# Minibinder design against an EfeO-type cupredoxin-like domain

The target was an EfeO-type cupredoxin-like domain-containing protein from Hyphomicrobiales.

Target sequence: MVRLLCPAWLLGLTICPLPTVAAETIRIRIEDLAYTPQHVAAHVGDAVEWTSRDYVAHTATARNREWDVVIPAGGIGRVMLTHAGKVEYYCRYHPNMQGSISVAAPP

Starting binder sequence: QNYYKVTIKLNGEEITRTSKKEFYPNKTYSKLTAEFKGKTFTIELERLYDDDYPGLLKITVNGEEFTAEYDEKVPAALKYKGDTIVIEFEN

This is the structural model for those sequences.
Amino acid sequence: MVRLLCPAWLLGLTICPLPTVAAETIRIRIEDLAYTPQHVAAHVGDAVEWTSRDYVAHTATARNREWDVVIPAGGIGRVMLTHAGKVEYYCRYHPNMQGSISVAAPP
Amino acid sequence: QNYYKVTIKLNGEEITRTSKKEFYPNKTYSKLTAEFKGKTFTIELERLYDDDYPGLLKITVNGEEFTAEYDEKVPAALKYKGDTIVIEFEN
Repeated sequence: MVRLLCPAWLLGLTICPLPTVAAETIRIRIEDLAYTPQHVAAHVGDAVEWTSRDYVAHTATARNREWDVVIPAGGIGRVMLTHAGKVEYYCRYHPNMQGSISVAAPP
Repeated sequence: QNYYKVTIKLNGEEITRTSKKEFYPNKTYSKLTAEFKGKTFTIELERLYDDDYPGLLKITVNGEEFTAEYDEKVPAALKYKGDTIVIEFEN
């Protein structure tokens, strides 16, 4: 009596819907001196993209000094996330304009 | 001396403008008062100098203090109790 426990390639295929390791782009809108969403989750290797509707320039500046992204008036800024951990960030020009990114290790 | 006209906008609407150039970037302190829809806004601007850095701008709105990096090409702005205040300098 041969027990075929399960075709390993079928179960391996089912297990292979591991979320693709492909980098994600996390999109944050800037409008009226605010980042939306204000708090986001990401993984190491993801990119973050800020798109601004404001007619003044902004920054997204990590408080740990890891990055400082300039977002031109009505423009776009982008950064690649390279380290796990929670990153608080702010705009250098505009008080109380702040957010955070919780960066998990790669899956 | 280089003096600037100052315009204050609340939520995109101009609430006051100086009639002449009264603010200049080397002065450490200026005070502006505006009334808008029955509310009084007293805004104090103080340029904080640091020999090693471009400097900071202290903005006081009705006694509440805020600090930001100074850049003459980027209007000073902040959220104050749900309202957006923008302070523009015109040479």

All structures and binding outcomes here are computational predictions, and none was measured in an experiment.

## 1. L78M

With L78M, predicted affinity fell relative to the starting design, which served as the template (the best design so far). Binder L78, in strand 8, had packed against target P95. Methionine is also hydrophobic but is longer and more flexible. The variant could not be placed on the target with confidence, which left the cause unclear.

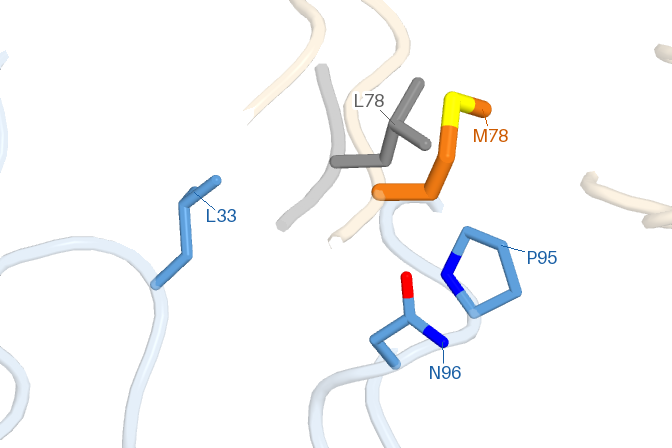
L78M near target L33, P95 and N96, with the old side chain in gray, the new one in orange and target residues in blue. Dashes in these pictures mark polar contacts in a single prediction; the description keeps to bonds found in a majority of the models.

## 2. F66V

F66V was computed to be unfavorable. The ring of binder F66, in strand 7, had rested against target P95 and N96, and no reliable binding mode emerged with valine. Aromatic rings pack well against proline, so the loss may have reflected the missing flat face or valine's shorter reach.

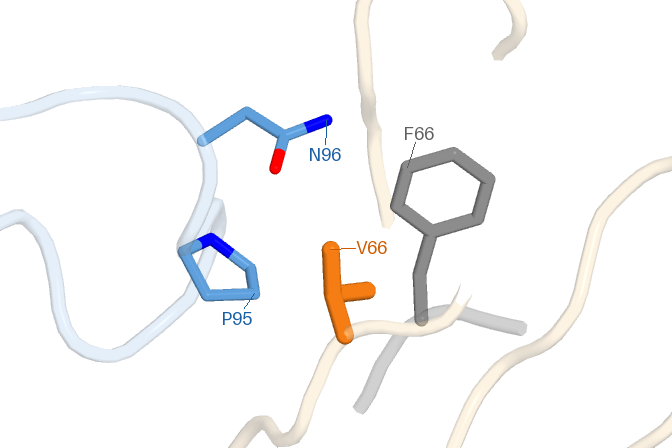
F66V beside target P95 and N96.

## 3. A77Q

Predicted affinity decreased with A77Q. Binder A77, in strand 8, had set its methyl group against target L33. The glutamine variant's position on the target was uncertain, but a longer, polar side chain plausibly fitted this close hydrophobic contact less well.

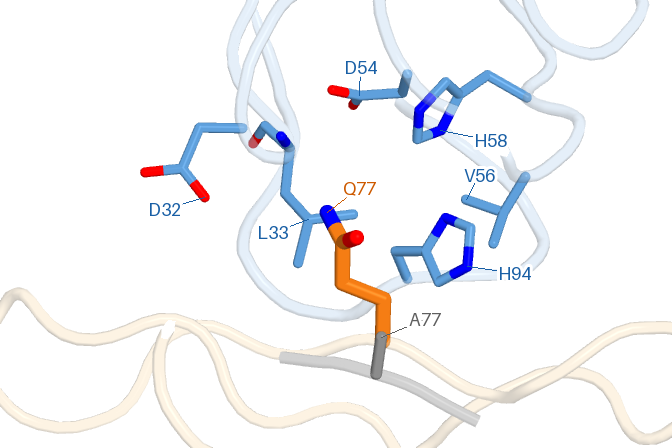
A77Q overlaid on the template's pose, with target D32, L33, D54, V56, H58 and H94.

## 4. A68H

A68H was expected to reduce affinity sharply. Binder A68, in strand 7, had nestled against target Y93 and P95, whereas histidine gave no dependable model of the complex. An imidazole ring is much larger than a methyl group and probably kept the strand from approaching the target loop.

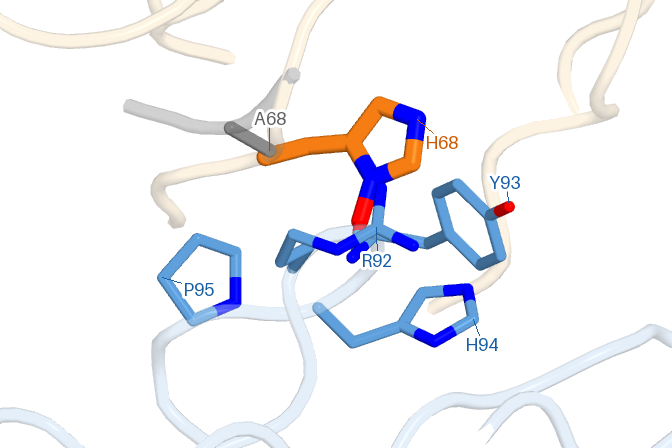
A68H with target R92, Y93, H94 and P95.

## 5. F66L

Predicted affinity fell steeply with F66L. Leucine retained more of phenylalanine's bulk than valine had, yet the variant also lacked a well-defined placement. Together, the two changes suggested that packing against target P95 and N96 depended on the ring's size or shape as well as on hydrophobicity.

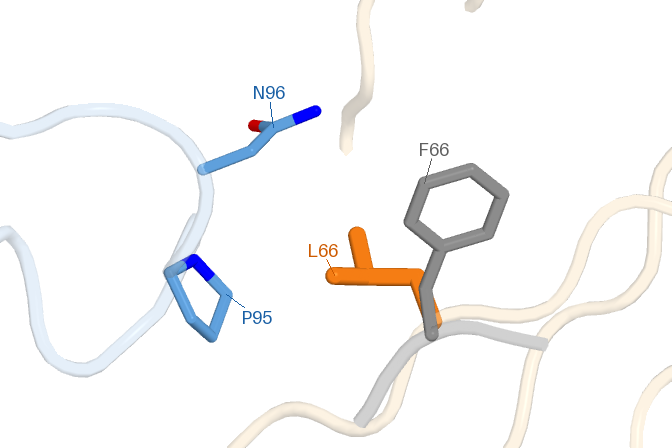
F66L beside target P95 and N96.

## 6. T67K

T67K was computed to be favorable, and this variant became the template. Binder position 67, in strand 7, only grazed target P95, whether it held threonine or lysine. Elsewhere, binder T84 lost its hydrogen bond to target D32.

These contacts did not explain the gain. Neighboring side chains in a strand point in opposite directions, so K67 probably faced away from the surface formed by F66 and A68, and any effect may have been indirect.

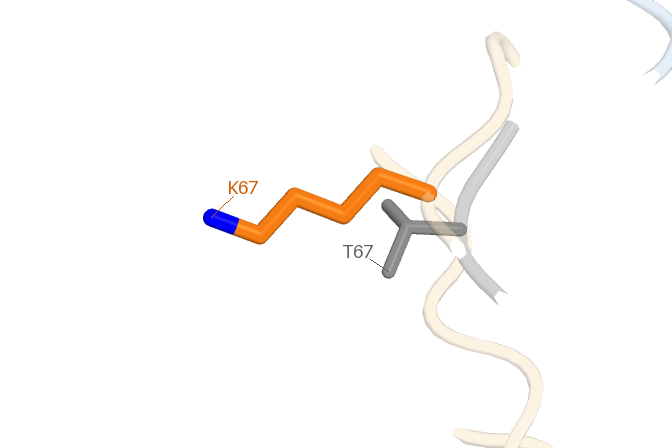
T67K, with no target residue near enough to be drawn.

## 7. L78I

On the new template, L78I brought a large decrease in predicted affinity. Binder L78 had lain against target P95, while the isoleucine variant could not be positioned reliably. The two residues are isomers, so shape was the likely issue. Isoleucine branches next to the backbone, which may have crowded the contact or shortened its reach toward the proline.

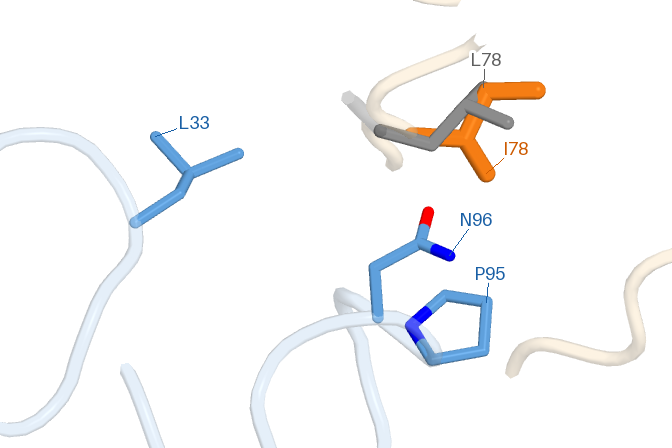
L78I near target L33, P95 and N96.

## 8. L78M

When L78M was made on the template carrying K67, predicted affinity rose sharply, and the variant became the next template. Binder M78 packed against target P95 as leucine had, and binder I59, in strand 6, now reached that proline too. The flexible, unbranched methionine may have allowed the hydrophobic side chains to settle more closely around P95.

The same change had been unfavorable in variant 1, which differed only in having threonine at position 67. The computed benefit of methionine therefore depended on its background, although the contacts did not reveal why.

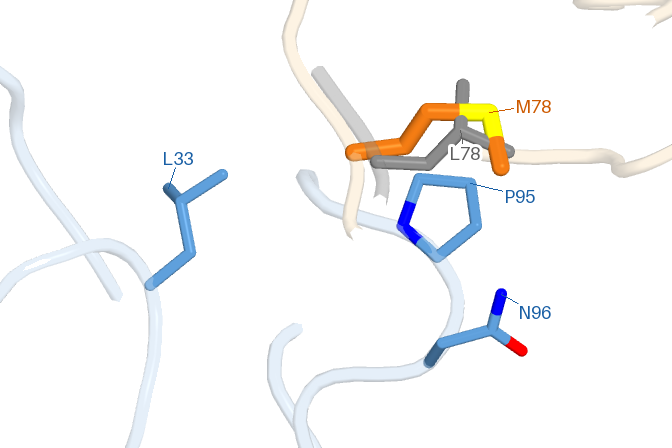
L78M near target L33, P95 and N96.

## 9. Y80N

Y80N, made on the template with K67 and M78, was computed to be strongly unfavorable. Binder Y80 sat in the loop after strand 8 and only brushed target N96, and the asparagine variant had no convincing bound arrangement. So slight a contact did not account for the loss. The tyrosine ring may instead have supported the binder's own structure.

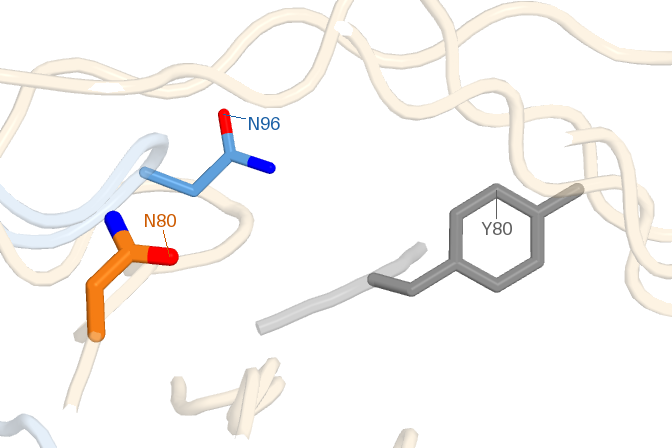
Y80N overlaid on the template's pose, near target N96.

## 10. D71F

Predicted affinity dropped a long way with D71F. Binder D71, in the loop between strands 7 and 8, had packed against target Y93. Phenylalanine could in principle stack with a tyrosine, but the resulting complex was too uncertain to show any such contact. Aspartate often shapes a loop by hydrogen bonding to nearby backbone, a role that a bulky nonpolar ring could not have filled.

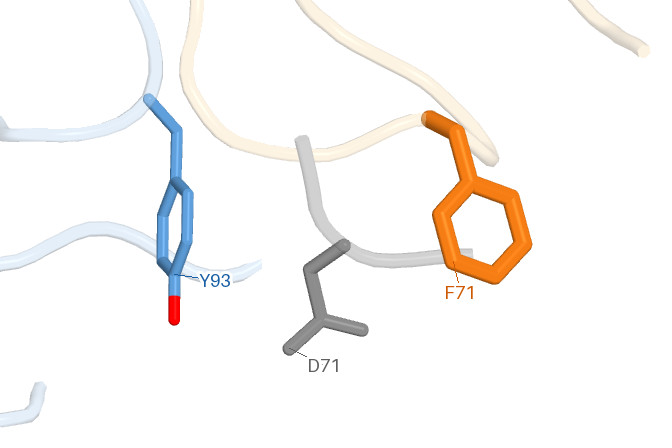
D71F overlaid on the template's pose, beside target Y93.

## 11. K79N

K79N was expected to reduce affinity greatly. In the template, binder K79 in strand 8 packed against target L33 and made a hydrogen bond involving backbone with target N96. Its partner in the starting design had been target D32, with which it formed a salt bridge.

No trustworthy binding mode was found with asparagine. This shorter, neutral side chain lacks lysine's long hydrocarbon stem and probably could not cover L33 in the same way.

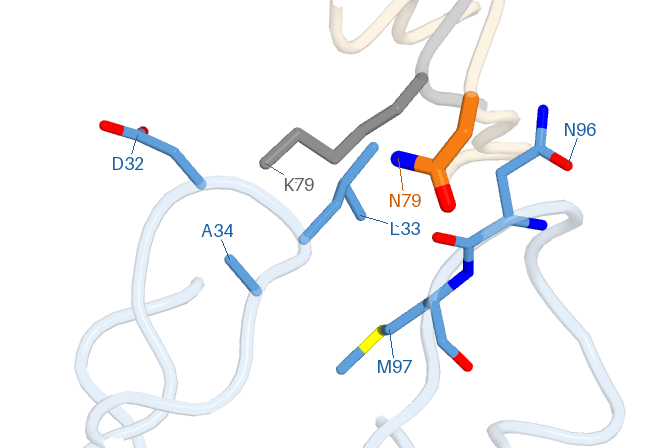
K79N overlaid on the template's pose, with target D32, L33, A34, N96 and M97.

## 12. E69I

With E69I, predicted affinity decreased markedly. Binder E69, in strand 7, had formed a backbone-to-backbone hydrogen bond and a salt bridge with target R92, while packing against R92 and Y93. The isoleucine variant's placement was unresolved. Isoleucine suits a strand and could in principle have kept the backbone bond, which pointed to the loss of the charged side chain as the likely cause.

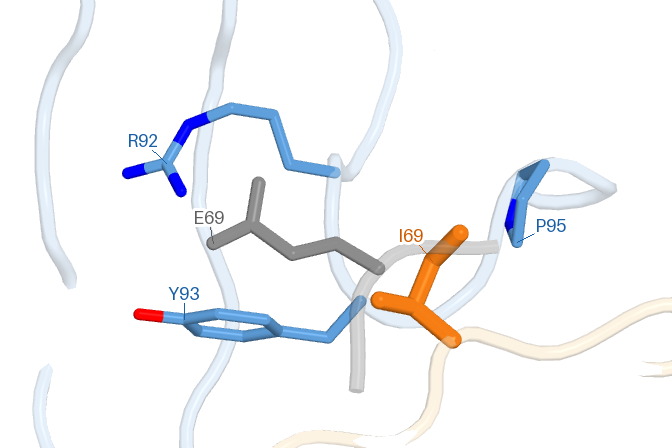
E69I with target R92, Y93 and P95.

## 13. E69R

E69R was computed to be highly unfavorable. It put a positive charge where the binder's glutamate had paired with the positively charged target R92, and the model of the complex became unreliable. The salt bridge was no longer possible, and repulsion between the arginines may have added to the cost.

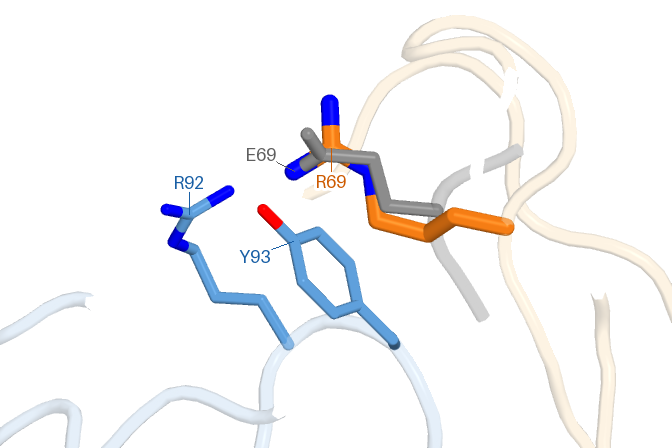
E69R beside target R92 and Y93.

## 14. D71L

D71L caused predicted affinity to fall substantially. Leucine is closer to aspartate in shape than phenylalanine is, but this variant also failed to settle clearly on the target. Both results suggested that the binder loop beside target Y93 needed aspartate's polarity or charge more than it needed extra hydrophobic surface.

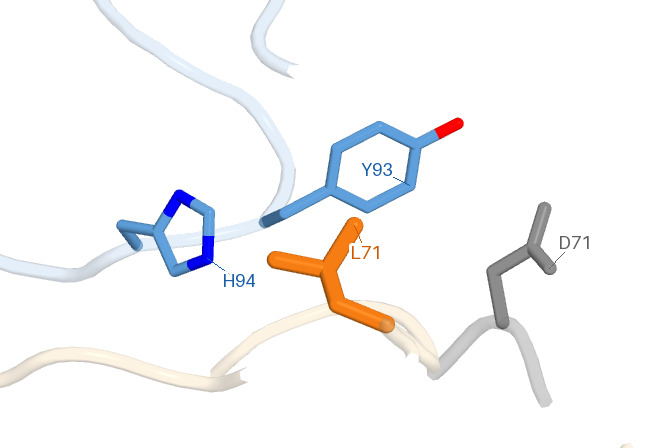
D71L overlaid on the template's pose, with target Y93 and H94.

## 15. A77E

A large fall in predicted affinity followed A77E. Binder A77 had packed against target L33, and with glutamate the bound position was in doubt. As with glutamine, the side chain was probably too long and polar for this spot. Its negative charge may also have been unwelcome near target D32.

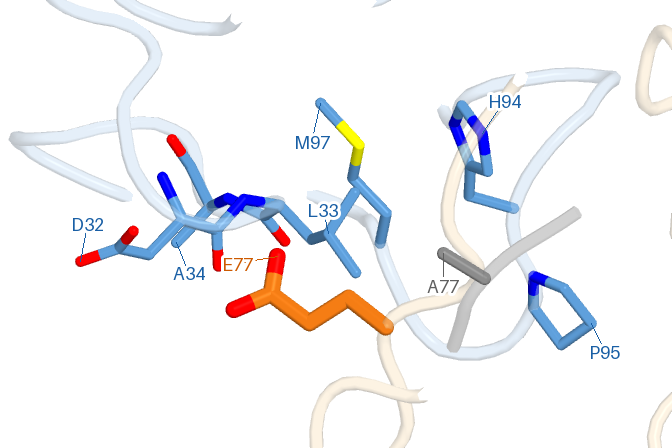
A77E overlaid on the template's pose, with target D32, L33, A34, H94, P95 and M97.

## 16. E69M

E69M was expected to reduce affinity considerably. Methionine resembles glutamate in length and flexibility but cannot form its salt bridge with target R92, and the variant yielded no credible complex. Branched, positive and flexible neutral replacements had all fared poorly at binder position 69, consistent with a need for the negative charge.

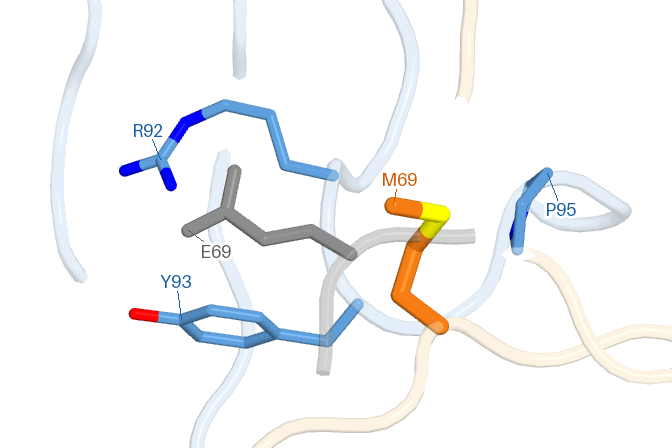
E69M with target R92, Y93 and P95.

## Final design

The best design was variant 8, which carried T67K and L78M. Its predicted affinity was far higher than that of the starting design, and its interface was modelled with confidence.

Final binder sequence: QNYYKVTIKLNGEEITRTSKKEFYPNKTYSKLTAEFKGKTFTIELERLYDDDYPGLLKITVNGEEFKAEYDEKVPAAMKYKGDTIVIEFEN

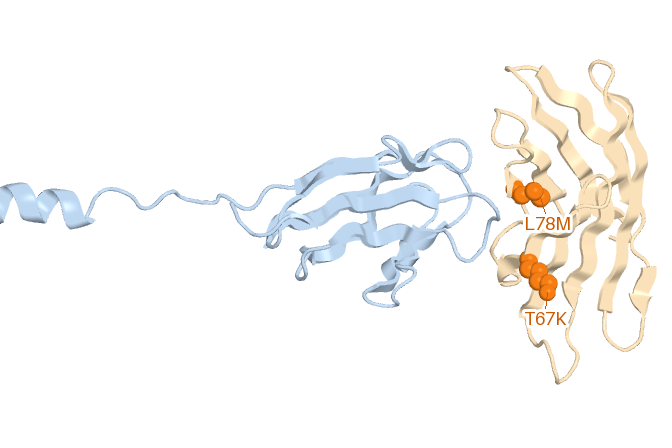
The complete final complex, with the target in pale blue, the binder in pale orange and the changed side chains, K67 and M78, as orange spheres.

## What the target wanted from a binder

The predictions favored a binder that laid strands 7 and 8, and the loop between them, against the target loop from R92 to N96 and the nearby L33. Target P95 was the hydrophobic center, contacted by binder I59, F66, A68 and M78. Position 66 favored the aromatic phenylalanine over smaller aliphatic residues, and position 68 favored the small alanine over histidine. At position 78, methionine was preferred only alongside K67, and isoleucine was disfavored.

Target R92 called for an acidic partner, supplied by binder E69 together with a backbone pairing. In the binder loop, D71 and V74 lay against target Y93, while P75 packed on target V56 and made a backbone hydrogen bond to target H94. Changes at I59, V74 and P75 were not tried. At target L33, the predictions favored a small side chain at binder position 77 and the long lysine at 79.

The changes to avoid, according to the predictions, were removing or reversing the charge at binder position 69, adding bulk at 68 or 77, placing large hydrophobic residues at 71, and shrinking F66, K79 or even the peripheral Y80.